# Designing an antibody Fv against a carrier domain

The target was a carrier domain-containing protein from Pseudomonadota: MQHLEAVRNILGDVLNLGERKHTLTASSVLLGNIPELDSMAVVNVITALEEYFDFSVDDDEISAQTFETLGSLALFVEHKLSH

The starting Fv, numbered sequentially along each chain: VH: EVQLQQSGAELVKPGASVKLSCTASGFTHNIYLLHWVKQRPEQGLEWIGRIELEEGKTKYDPKFQGKATITADTSSNTAYLQLSSLTSEDTAVYYCARGLRMSYWGQGTTLTVSS VL: DIVLTQSQKFMSTSVGDRVSVTCKASQNVGNYVAWYQQKPGQSPKALIYSASRRQSGVPDRFTGSGSGTDFTLTISNVQSEDLAEYFCQQNLDGLYTFGGGTKLEIK

Predicted starting complex, target first:
């Protein structure tokens, strides 16, 4: 899964997870499982992804499914970069 | 076409309550957040709060806690703003806005609180 | 609470000019600032997010800059349709707050 490590690092930085970011795998549940990832943190994560990968995310592209797992977030990034 | 359609103008007496609505159409998938914003004449924009459409979780600016209640009905793609114990300070235009960055705005609903 | 201050309430300019609208945050908000335009009688329209990223469909003459506490919206080659009020907004920590607004008049 391309970009998984970069997305993990961005999550760790935005949420201030420190060493806990290293426990995250593609199957790791995000929304509802990481206390730091509240609805406002989602805004911050999306903004950080746009900055790092140099793409734009429209508000109608984001759903709860996007943030279901680390893997689903990495796939979202892969999709944005392919198009 | 993406649209946020708000309910019509309201004229109400002090002490009453009112419930404003905002219905979304034309979106290709769920937008995570819906916000309500107040604008009084010659005043700036004031964020009231927002609701997470899927989970129903709300957050409010402290100035509006106890004044405002935000709810949603996902089956009809409609969000509501209820304002209680109305005073002349509640006279304003109320906007709904949708999206993480408030990229989509409704047309506004004028509320007039007058005796 | 984070307070956004737009120190100039009114600004005047002419078509073709370059104008800058400023916004100061009471504490560091990183780049989590947006800019909105509200033309007379209309709803606000999103212009800039993440301090410098332009929303889709916004003309190139609108440019955002700054980080931390000091932010600027620059309008180059001002057009008559840019007559509006401009608001900065921050969304750090999940509270969305707006600046007091700056009304741009065009002579």
């Amino acid at each position: 899964m391309q970009h998984l490590e970069a997305v993990r690092n961005i999550l760790g930085d935005v949420l201030n997870l420190g060493e806990r970011k290293h426990t995250l795998t593609a199957s790791s549940v995000l929304l509802g499982n990481i206390p730091e990832l509240d609805s406002m943190a989602v805004v911050n994560v999306i903004t950080a992804l746009e900055e790092y990968f140099d793409f734009s995310v429209d508000d109608d592209e984001i759903s709860a499914q996007t943030f279901e797992t680390l893997g689903s977030l990495a796939l979202f990034v892969e999709h944005k970069l392919s198009h | 076409e993406v649209q946020l359609q708000q309910s019509g103008a309201e004229l109400v007496k002090p002490g009453a309550s009112v419930k404003l609505s905002c219905t979304a159409s034309g979106f290709t998938h769920n937008i995570y957040l819906l916000h309500w914003v107040k604008q009084r004449p010659e005043q700036g924009l004031e964020w009231i709060g927002r609701i997470e459409l899927e989970e129903g979780k709300t957050k409010y600016d402290p100035k509006f806690q106890g004044k405002a209640t935000i709810t949603a009905d996902t089956s009809s793609n409609t969000a509501y703003l209820q304002l209680s114990s109305l005073t002349s300070e509640d006279t304003a235009v109320y906007y709904c806005a949708r999206g993480l960055r408030m990229s989509y705005w409704g047309q506004g609903t004028t509320l007039t609180v007058s005796s | 609470d984070i307070v956004l201050t737009q120190s100039q309430k009114f600004m005047s300019t002419s078509v073709g000019d370059r104008v800058s609208v400023t916004c100061k945050a009471s504490q560091n908000v990183g780049n989590y600032v947006a800019w909105y335009q509200q033309k007379p009688g209309q709803s606000p329209k999103a212009l800039i997010y993440s301090a410098s990223r332009r929303q889709s469909g916004v003309p190139d003459r609108f440019t955002g800059s700054g980080s931390g506490t000091d932010f600027t919206l620059t309008i180059s080659n001002v057009q008559s349709e840019d007559l509006a009020e401009y608001f900065c907004q921050q969304n750090l920590d999940g509270l969305y707050t707006f600046g007091g607004g700056t009304k741009l008049e065009i002579k």

All structures and binding effects here were computed, and none was measured.

## The heavy-chain loops

In trial 1, predicted binding by the heavy-chain Y32K variant trailed that of the parent, the best design so far. The mutation replaced an aromatic ring in CDR-H1 with a flexible cation. Neither design settled into a reliable placement on the target, so contacts could not explain the loss.

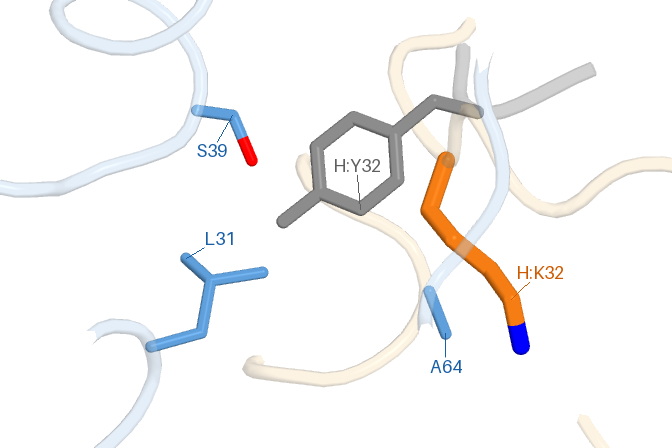
Heavy-chain Y32K with target Leu31, Ser39 and Ala64, showing the old side chain in gray, the new one in orange and the target in blue. Each close-up shows one of several predicted models, with close polar atoms joined by dashes; some don't hold up in repeat predictions, and the text doesn't count them.

Trial 2 tested heavy-chain E52Y in CDR-H2, and the predicted verdict was a loss. A ring took the place of a carboxylate, but the binding mode remained uncertain and offered no explanation.

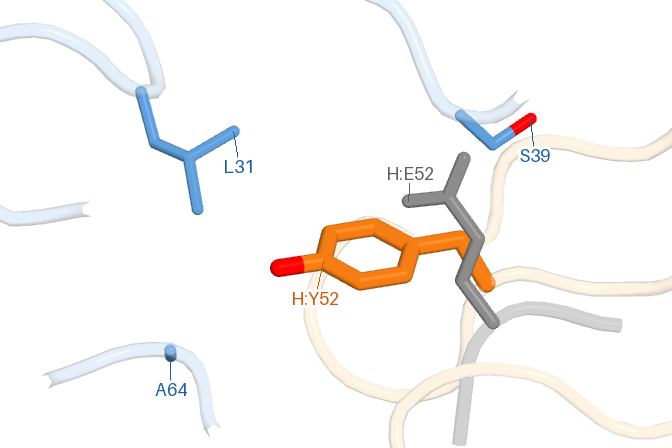
Heavy-chain E52Y with target Leu31, Ser39 and Ala64.

With heavy-chain H29S/R98K in place in trial 3, predicted binding rose, and a defined pose emerged. Ser29 in CDR-H1 hydrogen-bonded to the backbone of target Asp60, while Lys98 in CDR-H3 formed a salt bridge with the same residue. A small hydroxyl and a cation both suit an acidic site, but neither mutation could be credited alone. The pair was carried forward.

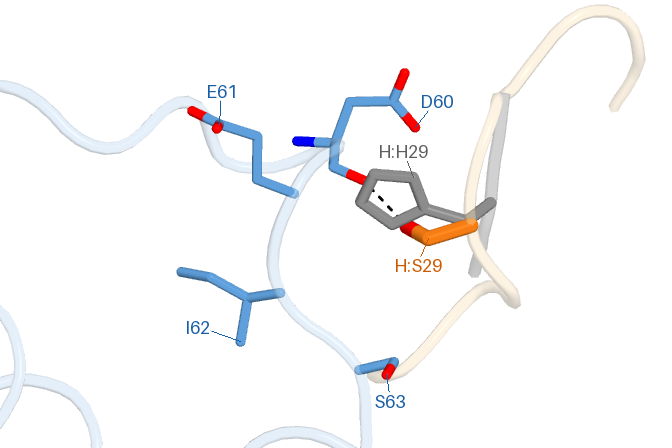
Heavy-chain H29S with target Asp60, Glu61, Ile62 and Ser63.

## The light-chain loops and CDR-H3

Applied to the parent in trial 4, light-chain N91Y favored predicted binding and was kept. In CDR-L3, Asn91 had only grazed target Met40 and Val43, whereas Tyr91 packed against Val43. The ring probably covered this nonpolar helical surface better than a short amide could.

Other contacts shifted too. Heavy-chain Arg101 gained a salt bridge with target Asp59, and light-chain Tyr32 packed against target Thr47. Light-chain Tyr49 traded packing on target Glu50 for a hydrogen bond to the Val57 backbone.

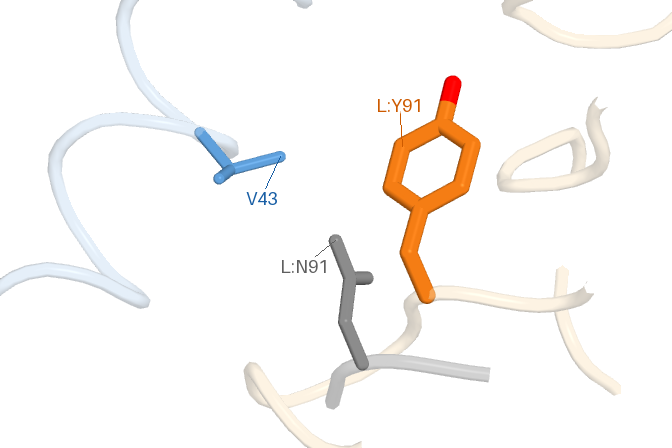
Light-chain N91Y with target Val43.

In trial 5, computed binding by the light-chain R53F variant fell far below the parent's. Arg53 in CDR-L2 had rested against target Glu50 and hydrogen-bonded to Ser56 and the Phe55 backbone. A phenyl ring cannot make those bonds, which may be why the complex no longer had a dependable pose.

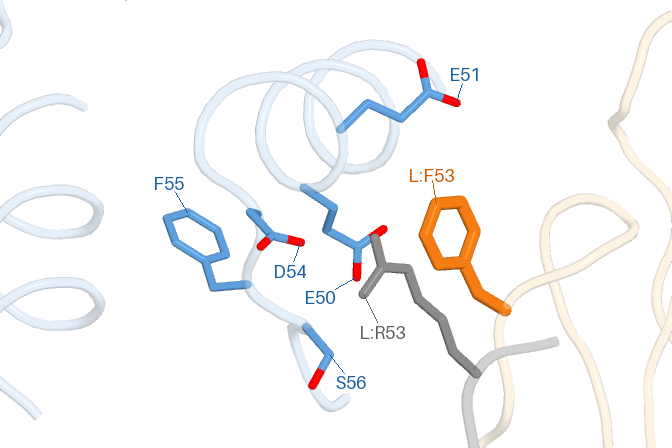
Light-chain R53F with target Glu50, Glu51, Asp54, Phe55 and Ser56.

The predicted verdict on heavy-chain S103R, in trial 6, was a loss. Ser103 in CDR-H3 had packed against target Asp59 and hydrogen-bonded to it through both backbone and side chain. Arg103 kept the packing and formed a salt bridge with target Asp58, but lost both hydrogen bonds. The new charge pair apparently did not repay the disturbance at Asp59.

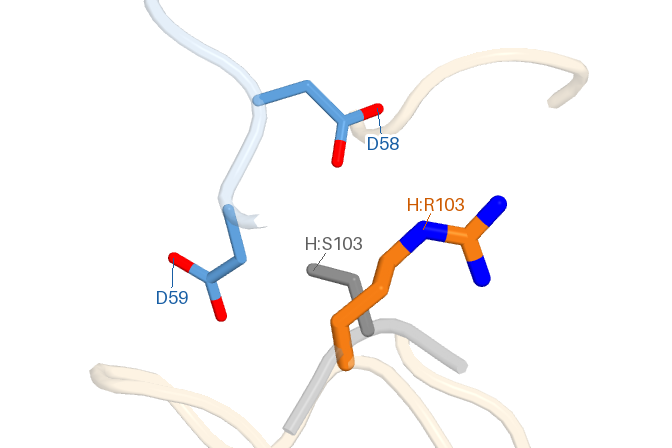
Heavy-chain S103R with target Asp58 and Asp59.

With light-chain Y91D in place in trial 7, predicted binding fell. Tyr91 had covered target Val43, but Asp91 made no lasting contact, and the accompanying contact changes from trial 4 were all reversed. A short, charged side chain was probably a poor partner for this nonpolar spot.

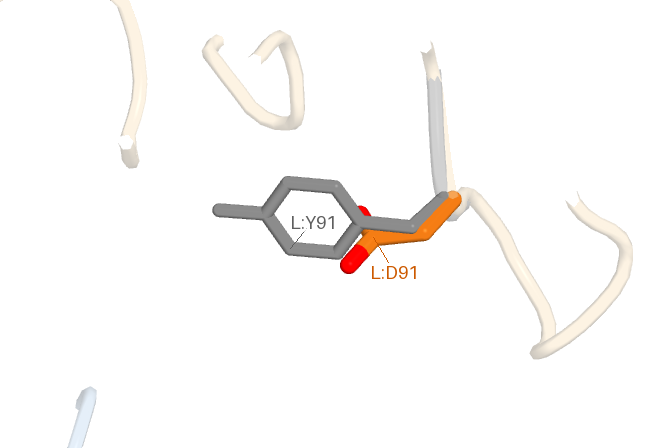
Light-chain Y91D, with the old binder laid onto the new pose and no target residue near enough to draw.

Applied to the parent in trial 8, heavy-chain S103G was about neutral for predicted binding, and serine stayed. Gly103 gave up the side-chain hydrogen bond and packing against target Asp59 but retained the backbone hydrogen bond. Since arginine had lost that bond and fared worse, the backbone interaction seemed to matter more than the hydroxyl.

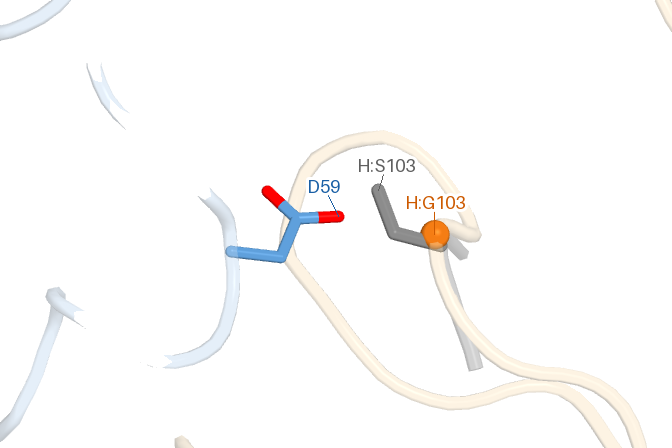
Heavy-chain S103G with target Asp59.

In trial 9, modelled binding by the heavy-chain R101M/Y104E variant lagged far behind the parent's. In CDR-H3, Arg101 had formed salt bridges with target Glu50 and Asp59, donated a hydrogen bond to the Val57 backbone, and bonded to Asp59 through its own backbone. Heavy-chain Tyr104 had hydrogen-bonded to target Asp58 and packed against Asp60.

The variant had no trustworthy pose. Removing a cation and adding an anion beside so many carboxylates could each have hurt, and the trial did not separate them.

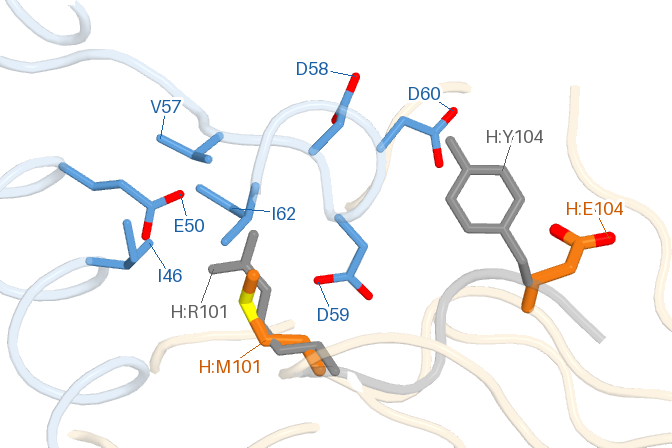
Heavy-chain R101M/Y104E with target Glu50, Val57, Asp58, Asp59 and Asp60.

## CDR-L3 and CDR-H1

Trial 10 examined light-chain Y96F, and the predicted verdict was a gain, making this variant the parent. The mutation removed a single hydroxyl from CDR-L3. Neither ring touched the target consistently in this comparison, so the contacts left the gain unexplained.

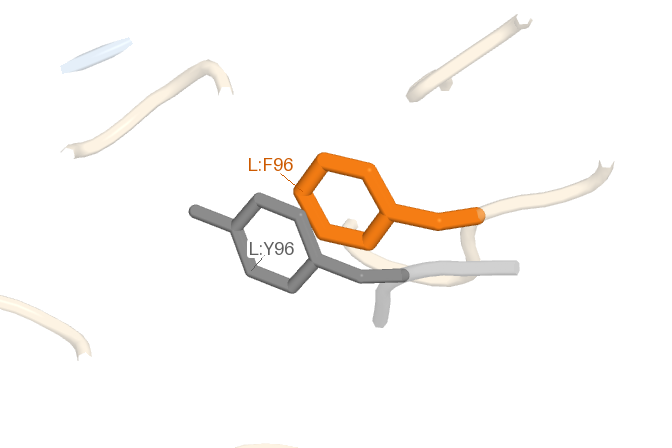
Light-chain Y96F, with no target residue near enough to draw.

With heavy-chain L34N in place in trial 11, predicted binding rose, and the mutation was retained. Neither leucine nor asparagine at this CDR-H1 position made steady contact with the target. Elsewhere, heavy-chain Tyr104 lost a hydrogen bond to target Asp60, and heavy-chain Glu52 came near the like-charged target Asp38. Neither change was obviously favorable, so the benefit may have been indirect, perhaps through loop shape.

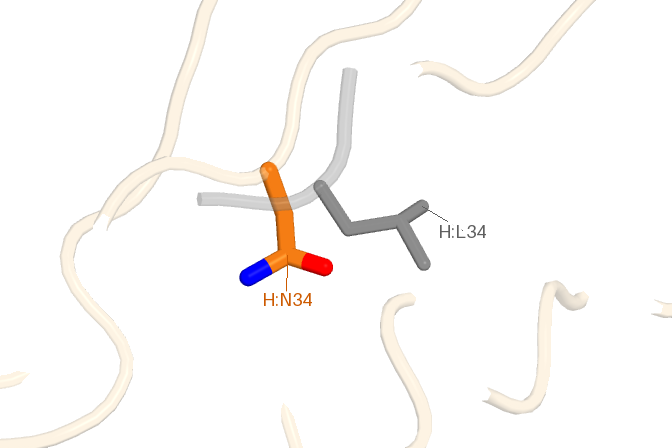
Heavy-chain L34N, with no target residue near enough to draw.

## Around the target's Met40 to Ser56 stretch

Applied to this newer parent in trial 12, light-chain R53F strongly disfavored predicted binding. Arg53 by now formed salt bridges with target Glu50, Glu51 and Asp54, hydrogen-bonded to Ser56 and the backbones of Glu50 and Phe55, and packed against Glu50 and Ser56. Phe53 kept only the packing on Glu50.

Light-chain Tyr32 also lost its hydrogen bond to target Asn44, and light-chain Tyr49 its packing on target Val57. Arginine's charge and multiple donors appeared well matched to this cluster of carboxylates and carbonyls.

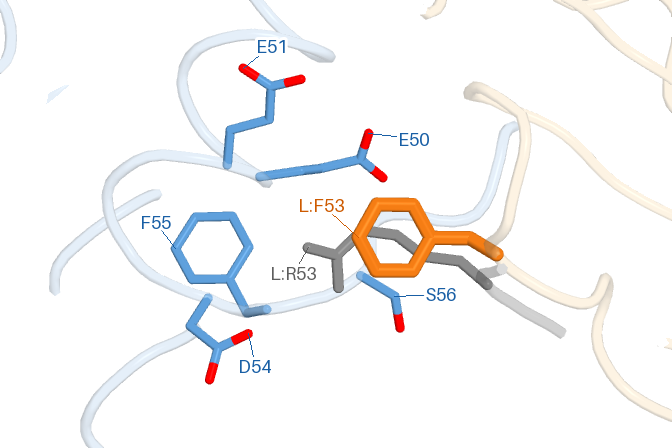
Light-chain R53F with target Glu50, Glu51, Asp54, Phe55 and Ser56.

In trial 13, predicted binding by the light-chain N31K/R53F variant again fell far short of the parent's. In CDR-L1, Lys31 replaced asparagine's hydrogen bond to target Glu51 with a salt bridge. Phe53 packed against target Glu50 and Ser56 without any of arginine's polar bonds, and light-chain Ser56 lost both hydrogen bonds to target Asp58. One new salt bridge evidently could not replace the missing network, although the effect of N31K alone remained unknown.

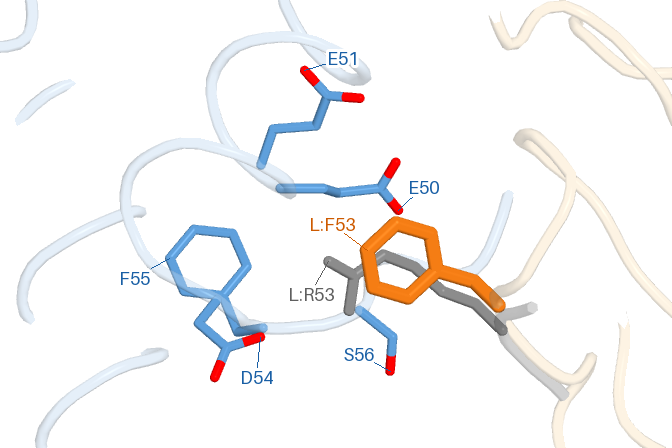
Light-chain R53F with target Glu50, Glu51, Asp54, Phe55 and Ser56.

For light-chain Y91W, in trial 14, the computed verdict was a loss. The larger ring packed against target Met40 instead of Val43. Heavy-chain Leu33 also reached target Met40, and light-chain Tyr49 gained a hydrogen bond to target Glu50. However, light-chain Tyr32 lost its bond and packing with target Asn44, and heavy-chain Ser103 stopped packing against target Asp59.

Of the four residues seen at light-chain position 91, only tyrosine packed against target Val43, which suggested that fit mattered more than sheer bulk.

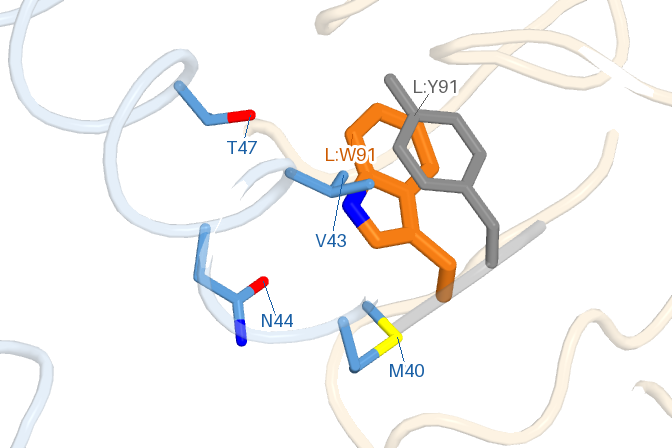
Light-chain Y91W with target Met40, Val43, Asn44 and Thr47.

With heavy-chain K98R and light-chain R53F in place in trial 15, predicted binding stayed about level, and the parent was unchanged. Heavy-chain Lys98 by then only brushed target Asp59, and the restored arginine had no steady contact. Light-chain Phe53 again lacked the polar network but packed against target Glu50, Phe55 and Ser56. Light-chain Ser56 lost a hydrogen bond to target Asp58.

Across the interface, heavy-chain Glu52 gained a hydrogen bond to the backbone of target Ser39, and heavy-chain Lys57 a salt bridge with target Asp38. These contacts and the broader ring packing may have compensated, though how K98R might have brought them about was unclear. The cost of R53F thus seemed to depend on its background.

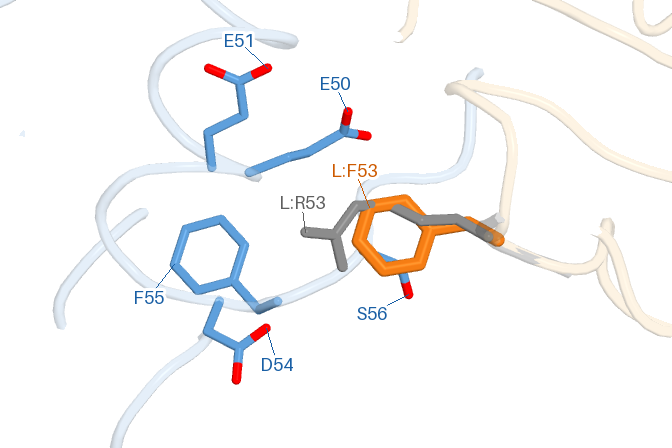
Light-chain R53F with target Glu50, Glu51, Asp54, Phe55 and Ser56.

## Contacts near target Ser39, Glu51 and Asp58

Applied to the parent in trial 16, heavy-chain E52Y strongly disfavored predicted binding. Glu52 had sat close to the like-charged target Asp38, but it had also hydrogen-bonded to and packed against target Ser39. Tyr52 merely skimmed target Leu31. Heavy-chain Leu33 lost its packing on target Ser39, and light-chain Tyr49 lost contacts with target Val57 and the Asp58 backbone.

New hydrogen bonds to target Glu50, Asp59 and Asp60 did not make up the difference. The hold on Ser39 was probably worth more than relief from charge repulsion, although tyrosine had also fared worse in trial 2, before any pose was defined.

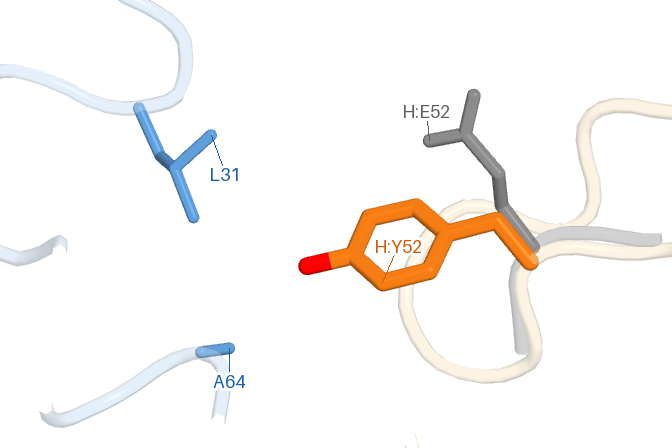
Heavy-chain E52Y with target Leu31 and Ala64, the old binder laid onto the new pose.

In trial 17, predicted binding by the light-chain N31Y variant trailed the parent's. Asn31 had hydrogen-bonded to target Glu51, whereas Tyr31 only packed against it. The carboxylate seemed better served by a polar partner than by the surface of a ring.

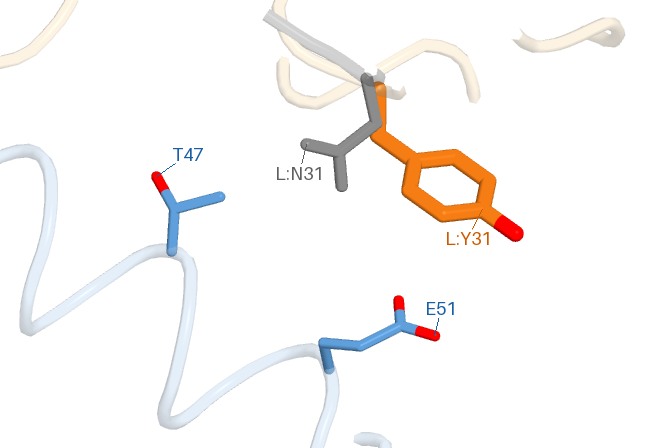
Light-chain N31Y with target Thr47 and Glu51.

Trial 18 tested light-chain S56F in CDR-L2, and the predicted verdict was a loss. Ser56 had hydrogen-bonded to target Asp58 through both backbone and side chain, and Phe56 kept only the backbone bond. The hydroxyl was probably useful here, though the ring's bulk could also have hurt.

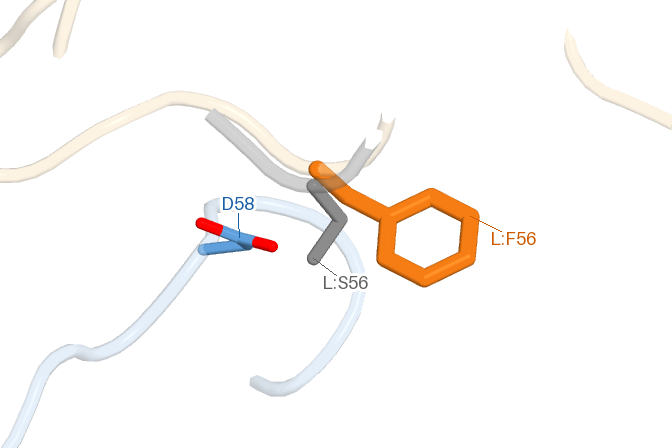
Light-chain S56F with target Asp58.

## The interface as a whole

The best design was the parent established in trial 11, carrying heavy-chain H29S/L34N/R98K and light-chain N91Y/Y96F. It had a confidently modelled interface and far better predicted binding than the start.

Its sequence was: VH: EVQLQQSGAELVKPGASVKLSCTASGFTSNIYLNHWVKQRPEQGLEWIGRIELEEGKTKYDPKFQGKATITADTSSNTAYLQLSSLTSEDTAVYYCAKGLRMSYWGQGTTLTVSS VL: DIVLTQSQKFMSTSVGDRVSVTCKASQNVGNYVAWYQQKPGQSPKALIYSASRRQSGVPDRFTGSGSGTDFTLTISNVQSEDLAEYFCQQYLDGLFTFGGGTKLEIK

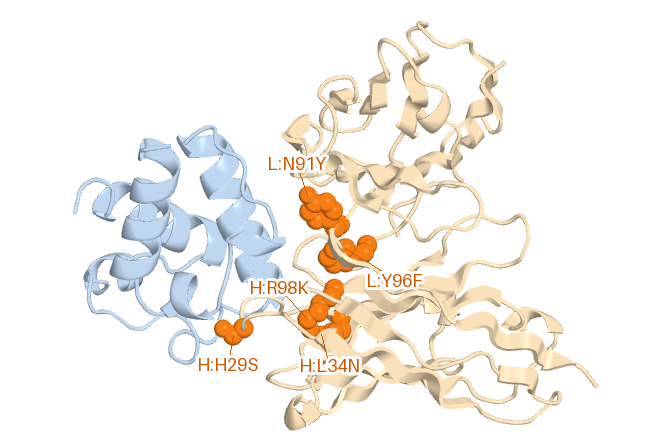
The final complex, with the target in pale blue, the binder in pale orange and the side chains that differ from the start as orange spheres.

Along the target's acidic stretch, the predictions favored cations and hydrogen-bond donors in specific places. Light-chain Arg53 engaged target Glu50, Glu51 and Asp54, while heavy-chain Arg101, never mutated alone, bridged target Glu50 and Asp59. Small polar residues suited light-chain positions 31 and 56, facing target Glu51 and Asp58. Heavy-chain position 103 accepted serine or glycine beside target Asp59.

On the target's nonpolar helical surface, the predictions favored light-chain Tyr91 against Val43. In the final model, light-chain Phe96 also packed against target Met40, and the untested heavy-chain Leu100 against target Val42, Val43 and Ile62. Heavy-chain Glu52 was preferred to tyrosine at target Ser39, despite the nearby negative charge.

The predictions generally argued against replacing polar contacts with aromatic rings, against aspartate or tryptophan opposite target Val43, and against adding a salt bridge at the expense of established hydrogen bonds.